# Mutating a nanobody against alkyl hydroperoxide reductase E

The target is alkyl hydroperoxide reductase E from Actinomycetes: MTSPQGEAAGLEIGSAAPDFELPNQFGEPVRLSSLQGSPVVIVFYPFAFSRICTGELAEIRDRWDVFAASGARVLAVSVDSKFALRAFAEAERYDFPLLADFWPHGEVAKRYGIFDESSGMARRGTFILDREGIVRFRVINPAGEARDLGLYSSALAEIG

The starting nanobody, numbered sequentially along its chain: EVQLVESGGGLVQPGGSLRLSCAASGFTFRIFIMSWVRQAPGKGLEWIGRIWALGGTRYNPSLQSLVTISRDNSKNTLYLQMNSLRAEDTATYYCARQGFLGPDLAYWGQGTTVTVSS

Backbone model:
Amino acid sequence: MTSPQGEAAGLEIGSAAPDFELPNQFGEPVRLSSLQGSPVVIVFYPFAFSRICTGELAEIRDRWDVFAASGARVLAVSVDSKFALRAFAEAERYDFPLLADFWPHGEVAKRYGIFDESSGMARRGTFILDREGIVRFRVINPAGEARDLGLYSSALAEIG
Amino acid sequence: EVQLVESGGGLVQPGGSLRLSCAASGFTFRIFIMSWVRQAPGKGLEWIGRIWALGGTRYNPSLQSLVTISRDNSKNTLYLQMNSLRAEDTATYYCARQGFLGPDLAYWGQGTTVTVSS
Repeated sequence: MTSPQGEAAGLEIGSAAPDFELPNQFGEPVRLSSLQGSPVVIVFYPFAFSRICTGELAEIRDRWDVFAASGARVLAVSVDSKFALRAFAEAERYDFPLLADFWPHGEVAKRYGIFDESSGMARRGTFILDREGIVRFRVINPAGEARDLGLYSSALAEIG
Repeated sequence: EVQLVESGGGLVQPGGSLRLSCAASGFTFRIFIMSWVRQAPGKGLEWIGRIWALGGTRYNPSLQSLVTISRDNSKNTLYLQMNSLRAEDTATYYCARQGFLGPDLAYWGQGTTVTVSS
């Protein structure tokens, strides 16, 4: 059983986040290292259309002021193809990037240490990077437990 | 290169209707979120609304009863229908495409001016 603190799998706080480039739901490449200079919130989730993922991303959509206040960028990452992600964003009116970690399957989630090999999908892990791409916050929740957006706002405030 | 060209502005009487168009080129229009924004003389930018690829919309609540956003993906064209126009709707109207890093509007047209006056 993985706890949200120090016993969770994944990148350690203080480490440089591995770089990646993934297509968003429009098929445009998004490279993590190109976002240096802004805080980055990377939200991994199992896959589109699940009840908990849908609600978590809706909260991000509806409370965008939390991220705008610090100039943060938000990247939501799952193993879905860009086509499934576009349908998901259309259905739910999401207007931030949904990145397709589809092929190689879950490669980015594996680099971040939160890919579940038994299910073939990412765990519910959030990493928040400072302006230099260093991990300053992480939380990893069990499959049935939504992440608390209030933790993101506190972490972003500490980054400055 | 992303290009957005608004048209259809002009002088209209109070209570009238007007449809603005935005011709898009340089990107795959049919898959992107598009927006309308306006700026009244001497005022800041006011978001009107946004339309997803398959026609779903969200509007500024204060304008929702006055406007309808639509798109024709086969013609790469975005539309803004405005009804029951008032003097306060006098503004320059812009179409914009969402950037790929969030809800920010990264690409803008030059705007078309609507004047509501007797």

All structures and binding effects described here are computed predictions, not measurements.

## 1. G56V

The CDR2 mutation G56V is predicted to be tolerated, with no clear gain. Glycine only grazes target E90 and R93, whereas valine rests against both. There appears to be room for a side chain here but little reward for filling it, so the starting nanobody remains the parent sequence.

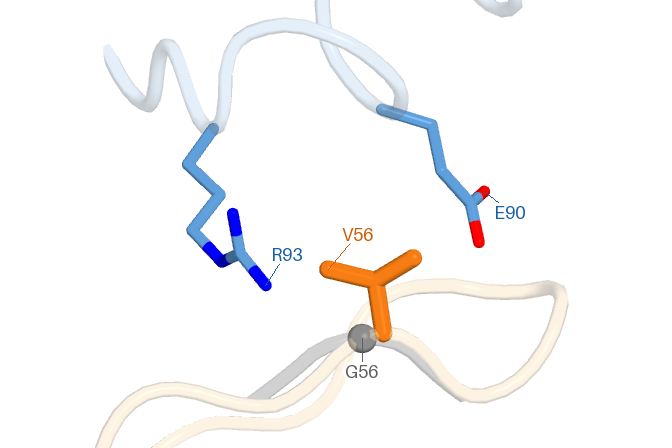
G56V beside target E90 and R93, with the old residue in gray, the new in orange and target residues in blue. These views use one predicted model apiece and draw its polar contacts as dashes; a bond that most other predictions lack is treated as absent in the text.

## 2. W52Y

W52Y, also in CDR2, is predicted to weaken binding. The tryptophan lies against target E90 and R93 and hydrogen-bonds to the backbone of target Y94. Tyrosine cannot be placed reliably; its smaller ring may be unable to supply both the packing and the hydrogen bond. W52 stays.

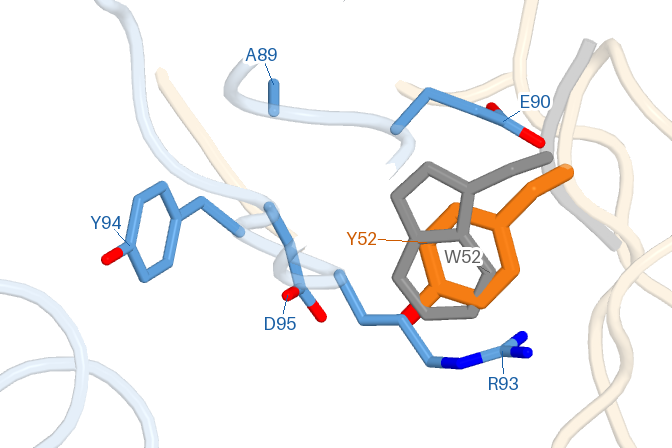
W52Y with target A89, E90, R93, Y94 and D95.

## 3. L54I

The L54I candidate ranks level with the parent sequence. In CDR2, leucine packs against target E90 and hydrogen-bonds to it through the binder backbone. Isoleucine keeps the packing, but that bond disappears, as does a similar one from binder A53. These bonds therefore seem dispensable. The mutation is not adopted.

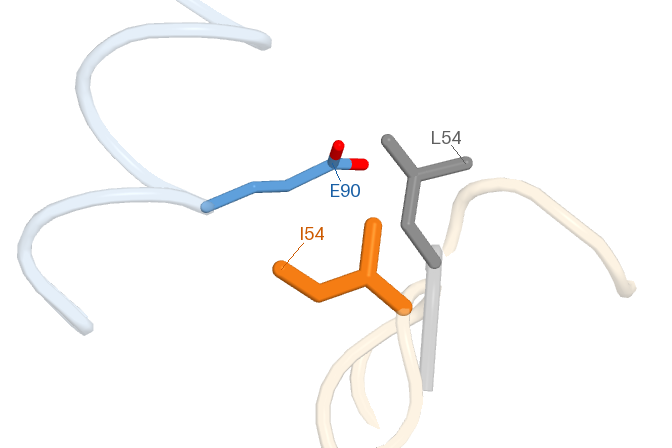
L54I next to target E90.

## 4. F32D and W52M

Together, F32D and W52M are predicted to be severely damaging. In the parent sequence, F32 of CDR1 contacts target F26 and E28, while W52 covers target E90 and R93. Neither replacement has a dependable modelled position. Losing both rings and bringing an acid near E28 could each contribute, and the pair is discarded.

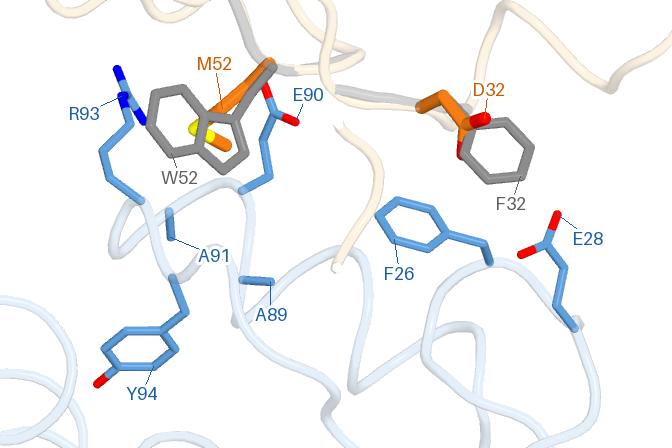
F32D and W52M laid onto the parent's pose, with target F26, E28, E90, R93 and Y94.

## 5. I33R and L54I

Predicted affinity falls when I33R is combined with L54I. Binder I33, in CDR1, sits against target F26 and D95, and L54 against target E90; where the new side chains lie is uncertain. Because L54I alone is tolerated, arginine is the likelier cause, perhaps too long and polar for this spot despite the nearby aspartate. Neither mutation is kept.

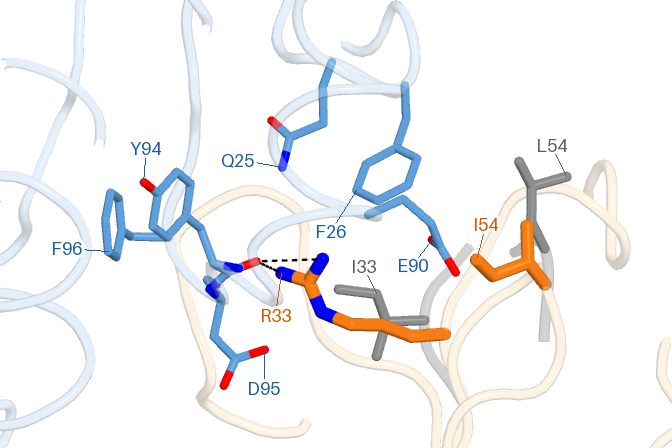
I33R and L54I among target Q25, F26, E90, Y94, D95 and F96.

## 6. Q98D

In CDR3, Q98D is expected to hurt badly. Glutamine leans on target D95 and hydrogen-bonds to its backbone. The position of the new aspartate is unresolved, but its side chain cannot donate a hydrogen bond and would probably be repelled by D95. The parent sequence keeps Q98.

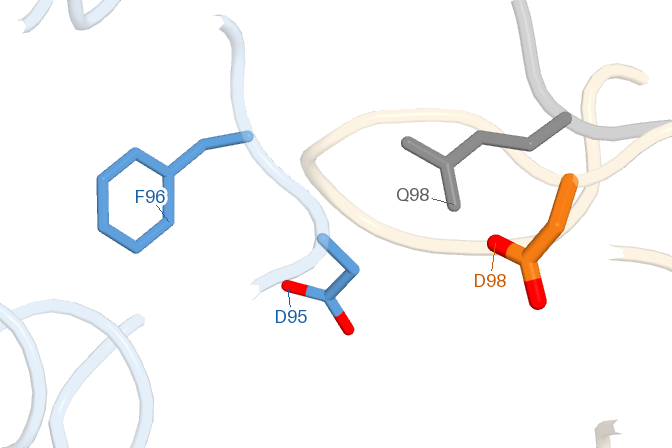
Q98D superimposed on the parent's pose, near target D95 and F96.

## 7. L54R

L54R is predicted to strengthen binding. Arginine makes the same packing contact and backbone hydrogen bond with target E90 as leucine. Elsewhere in CDR2, W52 gains packing against target Y94, and the T57 backbone gains a hydrogen bond to target R93. A positive charge near E90 and a better-seated loop are both plausible reasons. This candidate becomes the parent sequence.

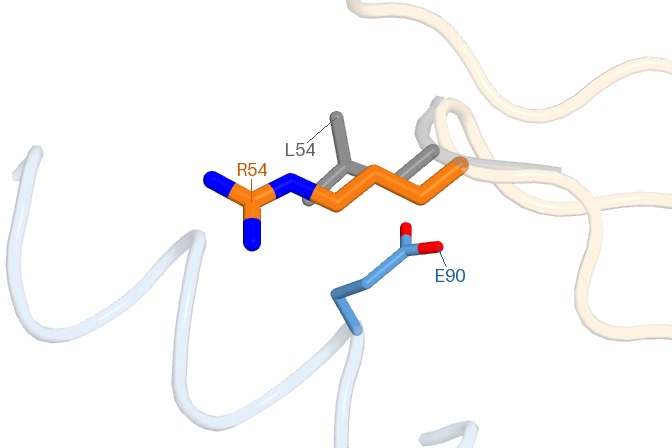
L54R alongside target E90.

## 8. R54K and G55K

With R54K and G55K, predicted affinity is essentially unchanged. K54 reproduces arginine's packing and backbone hydrogen bond with target E90, while K55, like the glycine before it, hardly reaches that residue. Either basic side chain seems to serve at position 54, although lysine is not tested there alone. R54 and G55 remain.

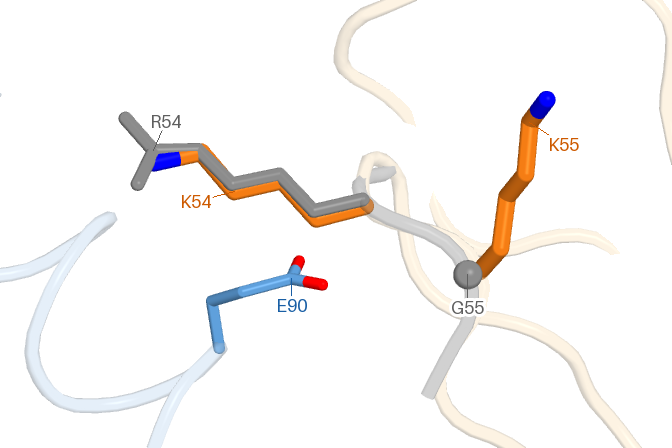
R54K and G55K near target E90.

## 9. F100R

The CDR3 mutation F100R ranks far higher than the parent sequence. Both side chains lie against target E28 and V30, and in both cases the binder backbone hydrogen-bonds to target N24. Arginine adds a hydrogen bond to the backbone of target P29, and binder L101 now reaches target R73. Binder R58 loses a salt bridge to target D62, and Q98 its packing on target D95.

The new bond and the charge near E28 may help, or the site may simply suit a rigid aromatic ring poorly. F100R is carried forward with L54R.

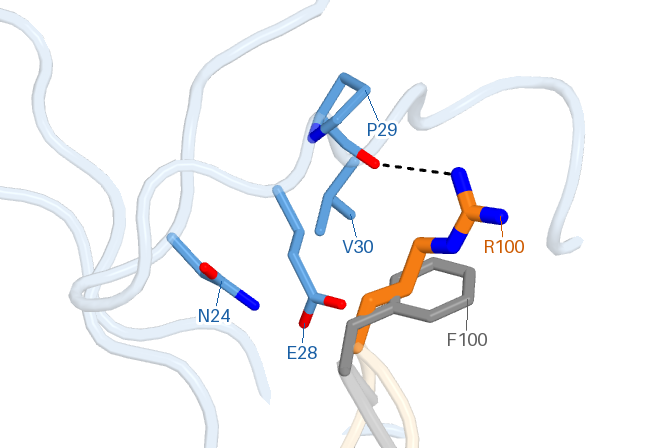
F100R with target N24, E28, P29 and V30.

## 10. R58H

R58H, in CDR2, is predicted to be neutral. Arginine packs against target R61 and R93, at the price of placing its charge close to that of R61. Histidine makes no lasting contact. Binder R50 also loses its packing on target D95, and W52 its contacts with target Y94. Relief from repulsion may offset these losses. R58 is retained.

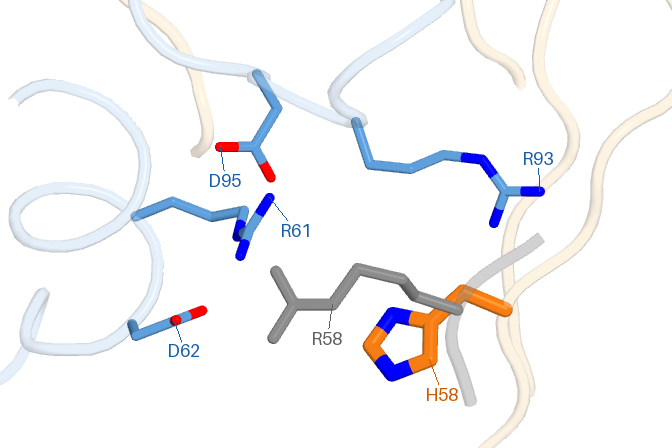
R58H amid target R61, D62, R93 and D95.

## 11. R58D and R100L

A candidate carrying R58D and R100L ranks about the same as the parent sequence. D58 exchanges arginine's packing and like-charge approach for a salt bridge with target R93. L100 keeps the contacts with target N24, E28 and V30 but not the bond to P29, and binder R50, W52 and P103 lose some contact too. The effects may cancel, or position 100 may not need a charge. The pair is set aside.

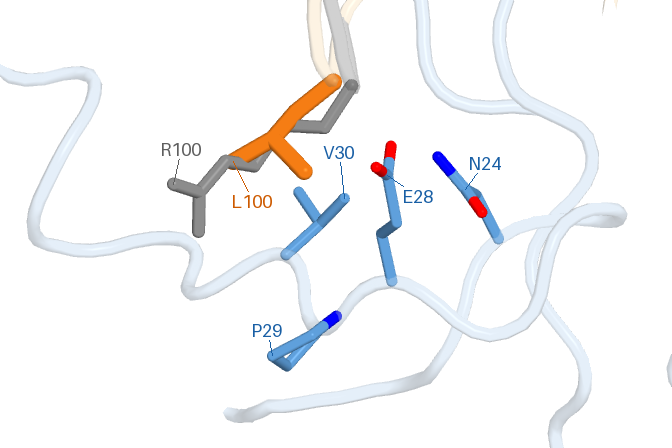
R100L beside target N24, E28, P29 and V30.

## 12. F32Y

F32Y is expected neither to help nor to hurt. Tyrosine meets target F26 and E28 just as phenylalanine does, suggesting that the ring does the work at this CDR1 position and the hydroxyl adds little. F32 stays.

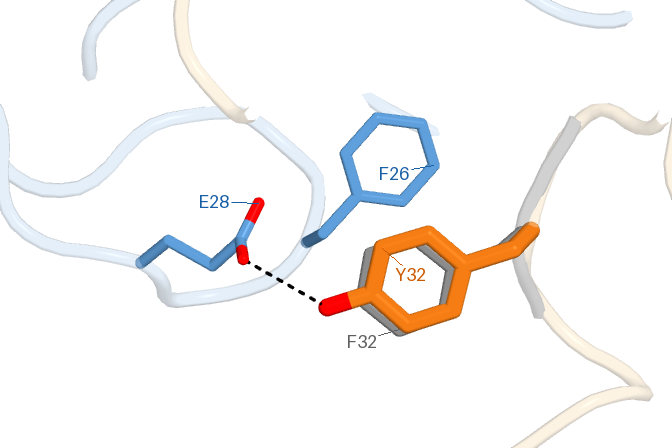
F32Y against target F26 and E28.

## 13. R97K

Predicted affinity holds steady with R97K in CDR3. Lysine preserves the salt bridge to target E28, so a positive charge appears sufficient. Other contacts shift without net benefit: binder W52 and Q98 gain packing on target D95 and binder R58 pairs with target D62, while L101 and P103 withdraw from target R73 and F96, respectively. The parent sequence is unchanged.

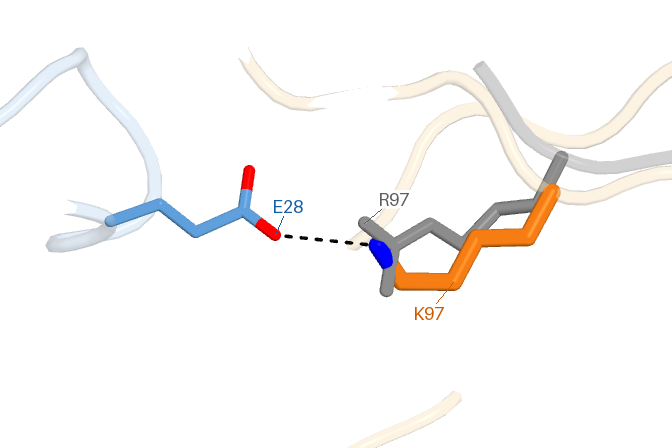
R97K facing target E28.

## 14. G99N and R100S

Combining G99N with R100S is predicted to weaken binding greatly. Position 99 of CDR3 has only marginal contact, with target E28 as glycine and target R73 as asparagine. S100 keeps the backbone bond to target N24 and adds a hydrogen bond to E28, but lets go of P29 and V30.

Those losses may matter, or the loop may need glycine's flexibility; this candidate cannot separate the two. Both mutations are dropped.

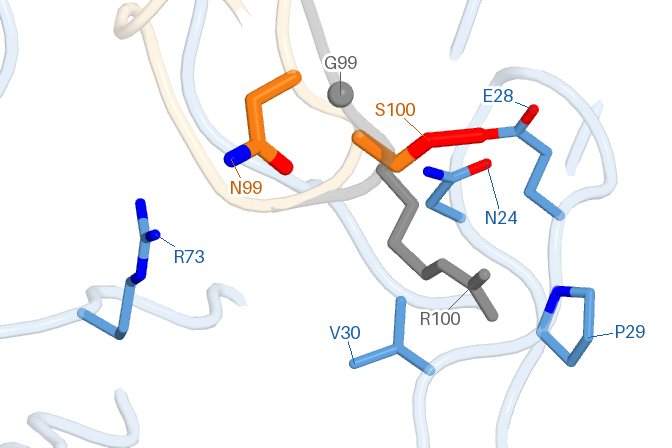
G99N and R100S with target N24, E28, P29, V30 and R73.

## 15. W52I

W52I ranks far lower than the parent sequence. Tryptophan here spans target E90, R93 and Y94 and bonds to the Y94 backbone, whereas isoleucine has no trustworthy placement. Taken with W52Y, this suggests a need for the broad indole ring and its hydrogen-bond donor. W52 is kept.

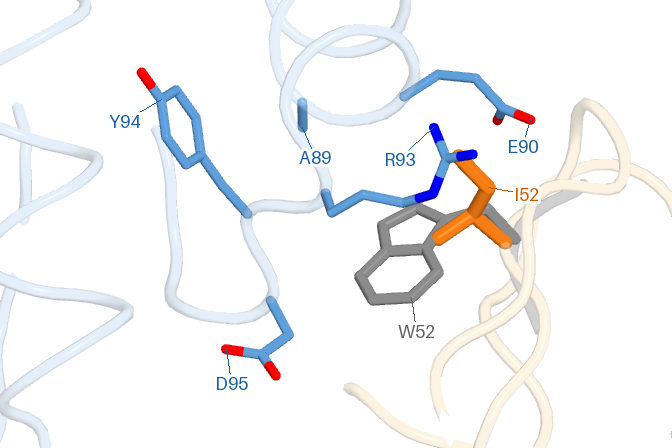
W52I laid onto the parent's pose, beside target A89, E90, R93, Y94 and D95.

## 16. A53G and R100A

A53G and R100A together are predicted to be advantageous. In CDR2, positions 53 and 54 lose their backbone hydrogen bonds to target E90, which G53 scarcely contacts. In CDR3, A100 still engages target N24 and E28 but no longer P29 or V30, and binder P103 leaves target F96. In return, binder W52 hydrogen-bonds to the backbone of target A89, and binder R58 forms a salt bridge with target D62.

Glycine may let CDR2 settle more favorably, although neither mutation can be credited alone. Arginine is evidently not essential at position 100, which casts some suspicion on G99N in candidate 14. Both A53G and R100A enter the parent sequence.

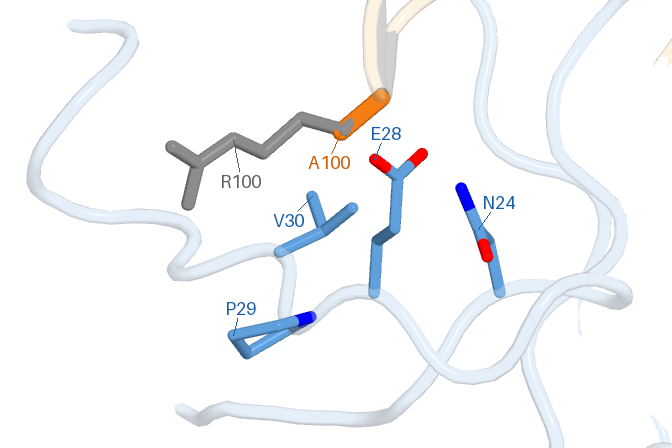
R100A near target N24, E28, P29 and V30.

## 17. P103A

Predicted affinity falls with P103A. This CDR3 proline nestles against target W64 and D95, which alanine only brushes. Binder W52 also loses its bond to target A89, and R58 its packing on target R61 and salt bridge to D62. Proline probably supplies both nonpolar surface and loop rigidity, and it is retained.

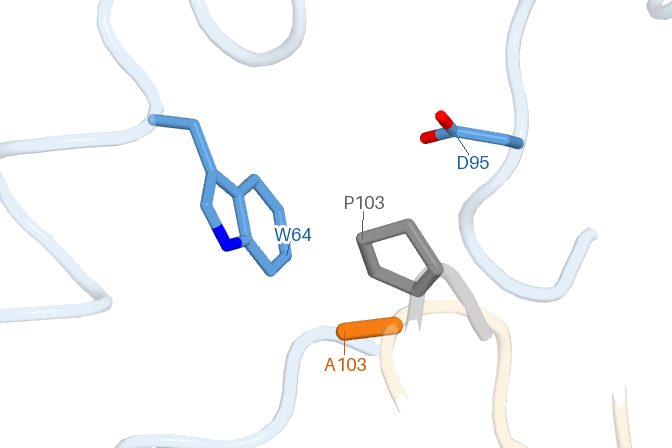
P103A with target W64 and D95.

## 18. Q98K

Q98K is predicted to be highly damaging. Lysine gives up glutamine's hydrogen bond to the target D95 backbone and lies against target F26 instead. Binder W52 loses its bond to target A89, although P103 regains target F96. Since both an acid and a base fare badly at position 98, the neutral amide seems to be what fits. Q98 stays.

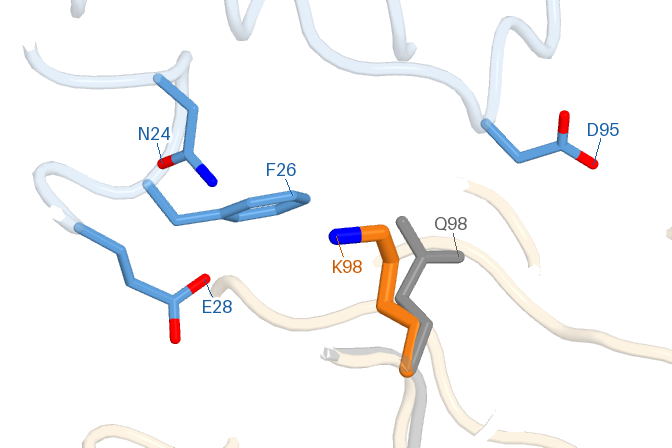
Q98K among target N24, F26, E28 and D95.

## The final design and what the target wants

Candidate 16 is the best overall. It carries A53G, L54R and F100A relative to the starting nanobody, ranks far higher than that sequence, and has a confidently predicted interface.

Its sequence: EVQLVESGGGLVQPGGSLRLSCAASGFTFRIFIMSWVRQAPGKGLEWIGRIWGRGGTRYNPSLQSLVTISRDNSKNTLYLQMNSLRAEDTATYYCARQGALGPDLAYWGQGTTVTVSS

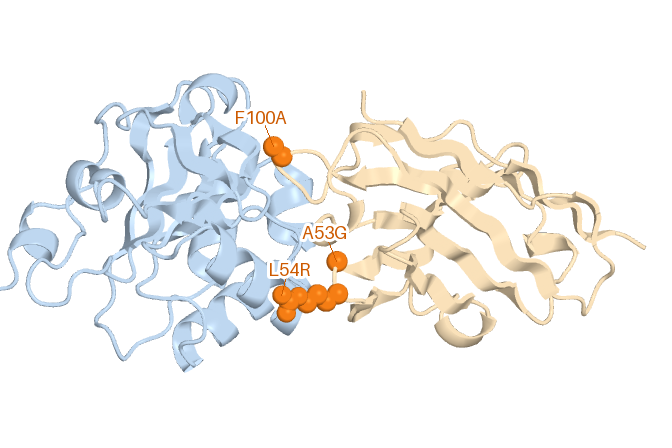
The final complex, with the target in pale blue, the binder in pale orange and side chains that differ from the start as orange spheres.

The predictions most clearly favor tryptophan at binder position 52 and glutamine at 98. Both hydrogen-bond to the target backbone, W52 at A89 and Y94 and Q98 at D95, and every candidate replacing either ranks lower. They also favor keeping nonpolar packing: an aromatic ring at 32 and isoleucine at 33 against target F26, and proline at 103 against target W64. Binder I31 and L101 add further packing but are not varied.

Around these contacts, the models favor complementary charges. A basic residue suits position 54, where the final arginine forms a salt bridge with target E90, and position 97, opposite target E28. Binder R50 and D104 pair with target D95 and R73, respectively, though their importance is untested. Position 100 bonds to target N24 through its backbone, and the higher-ranking candidates carry alanine, arginine or leucine there instead of phenylalanine. Positions 55, 56 and 58 tolerate the changes tried, and glycine at 53 is favored in combination with A100.

The predictions argue against shrinking W52 or P103, placing a charge at 98, and combining N99 with S100. Charged residues at 32 and 33 also look unfavorable, though that evidence comes only from paired mutations.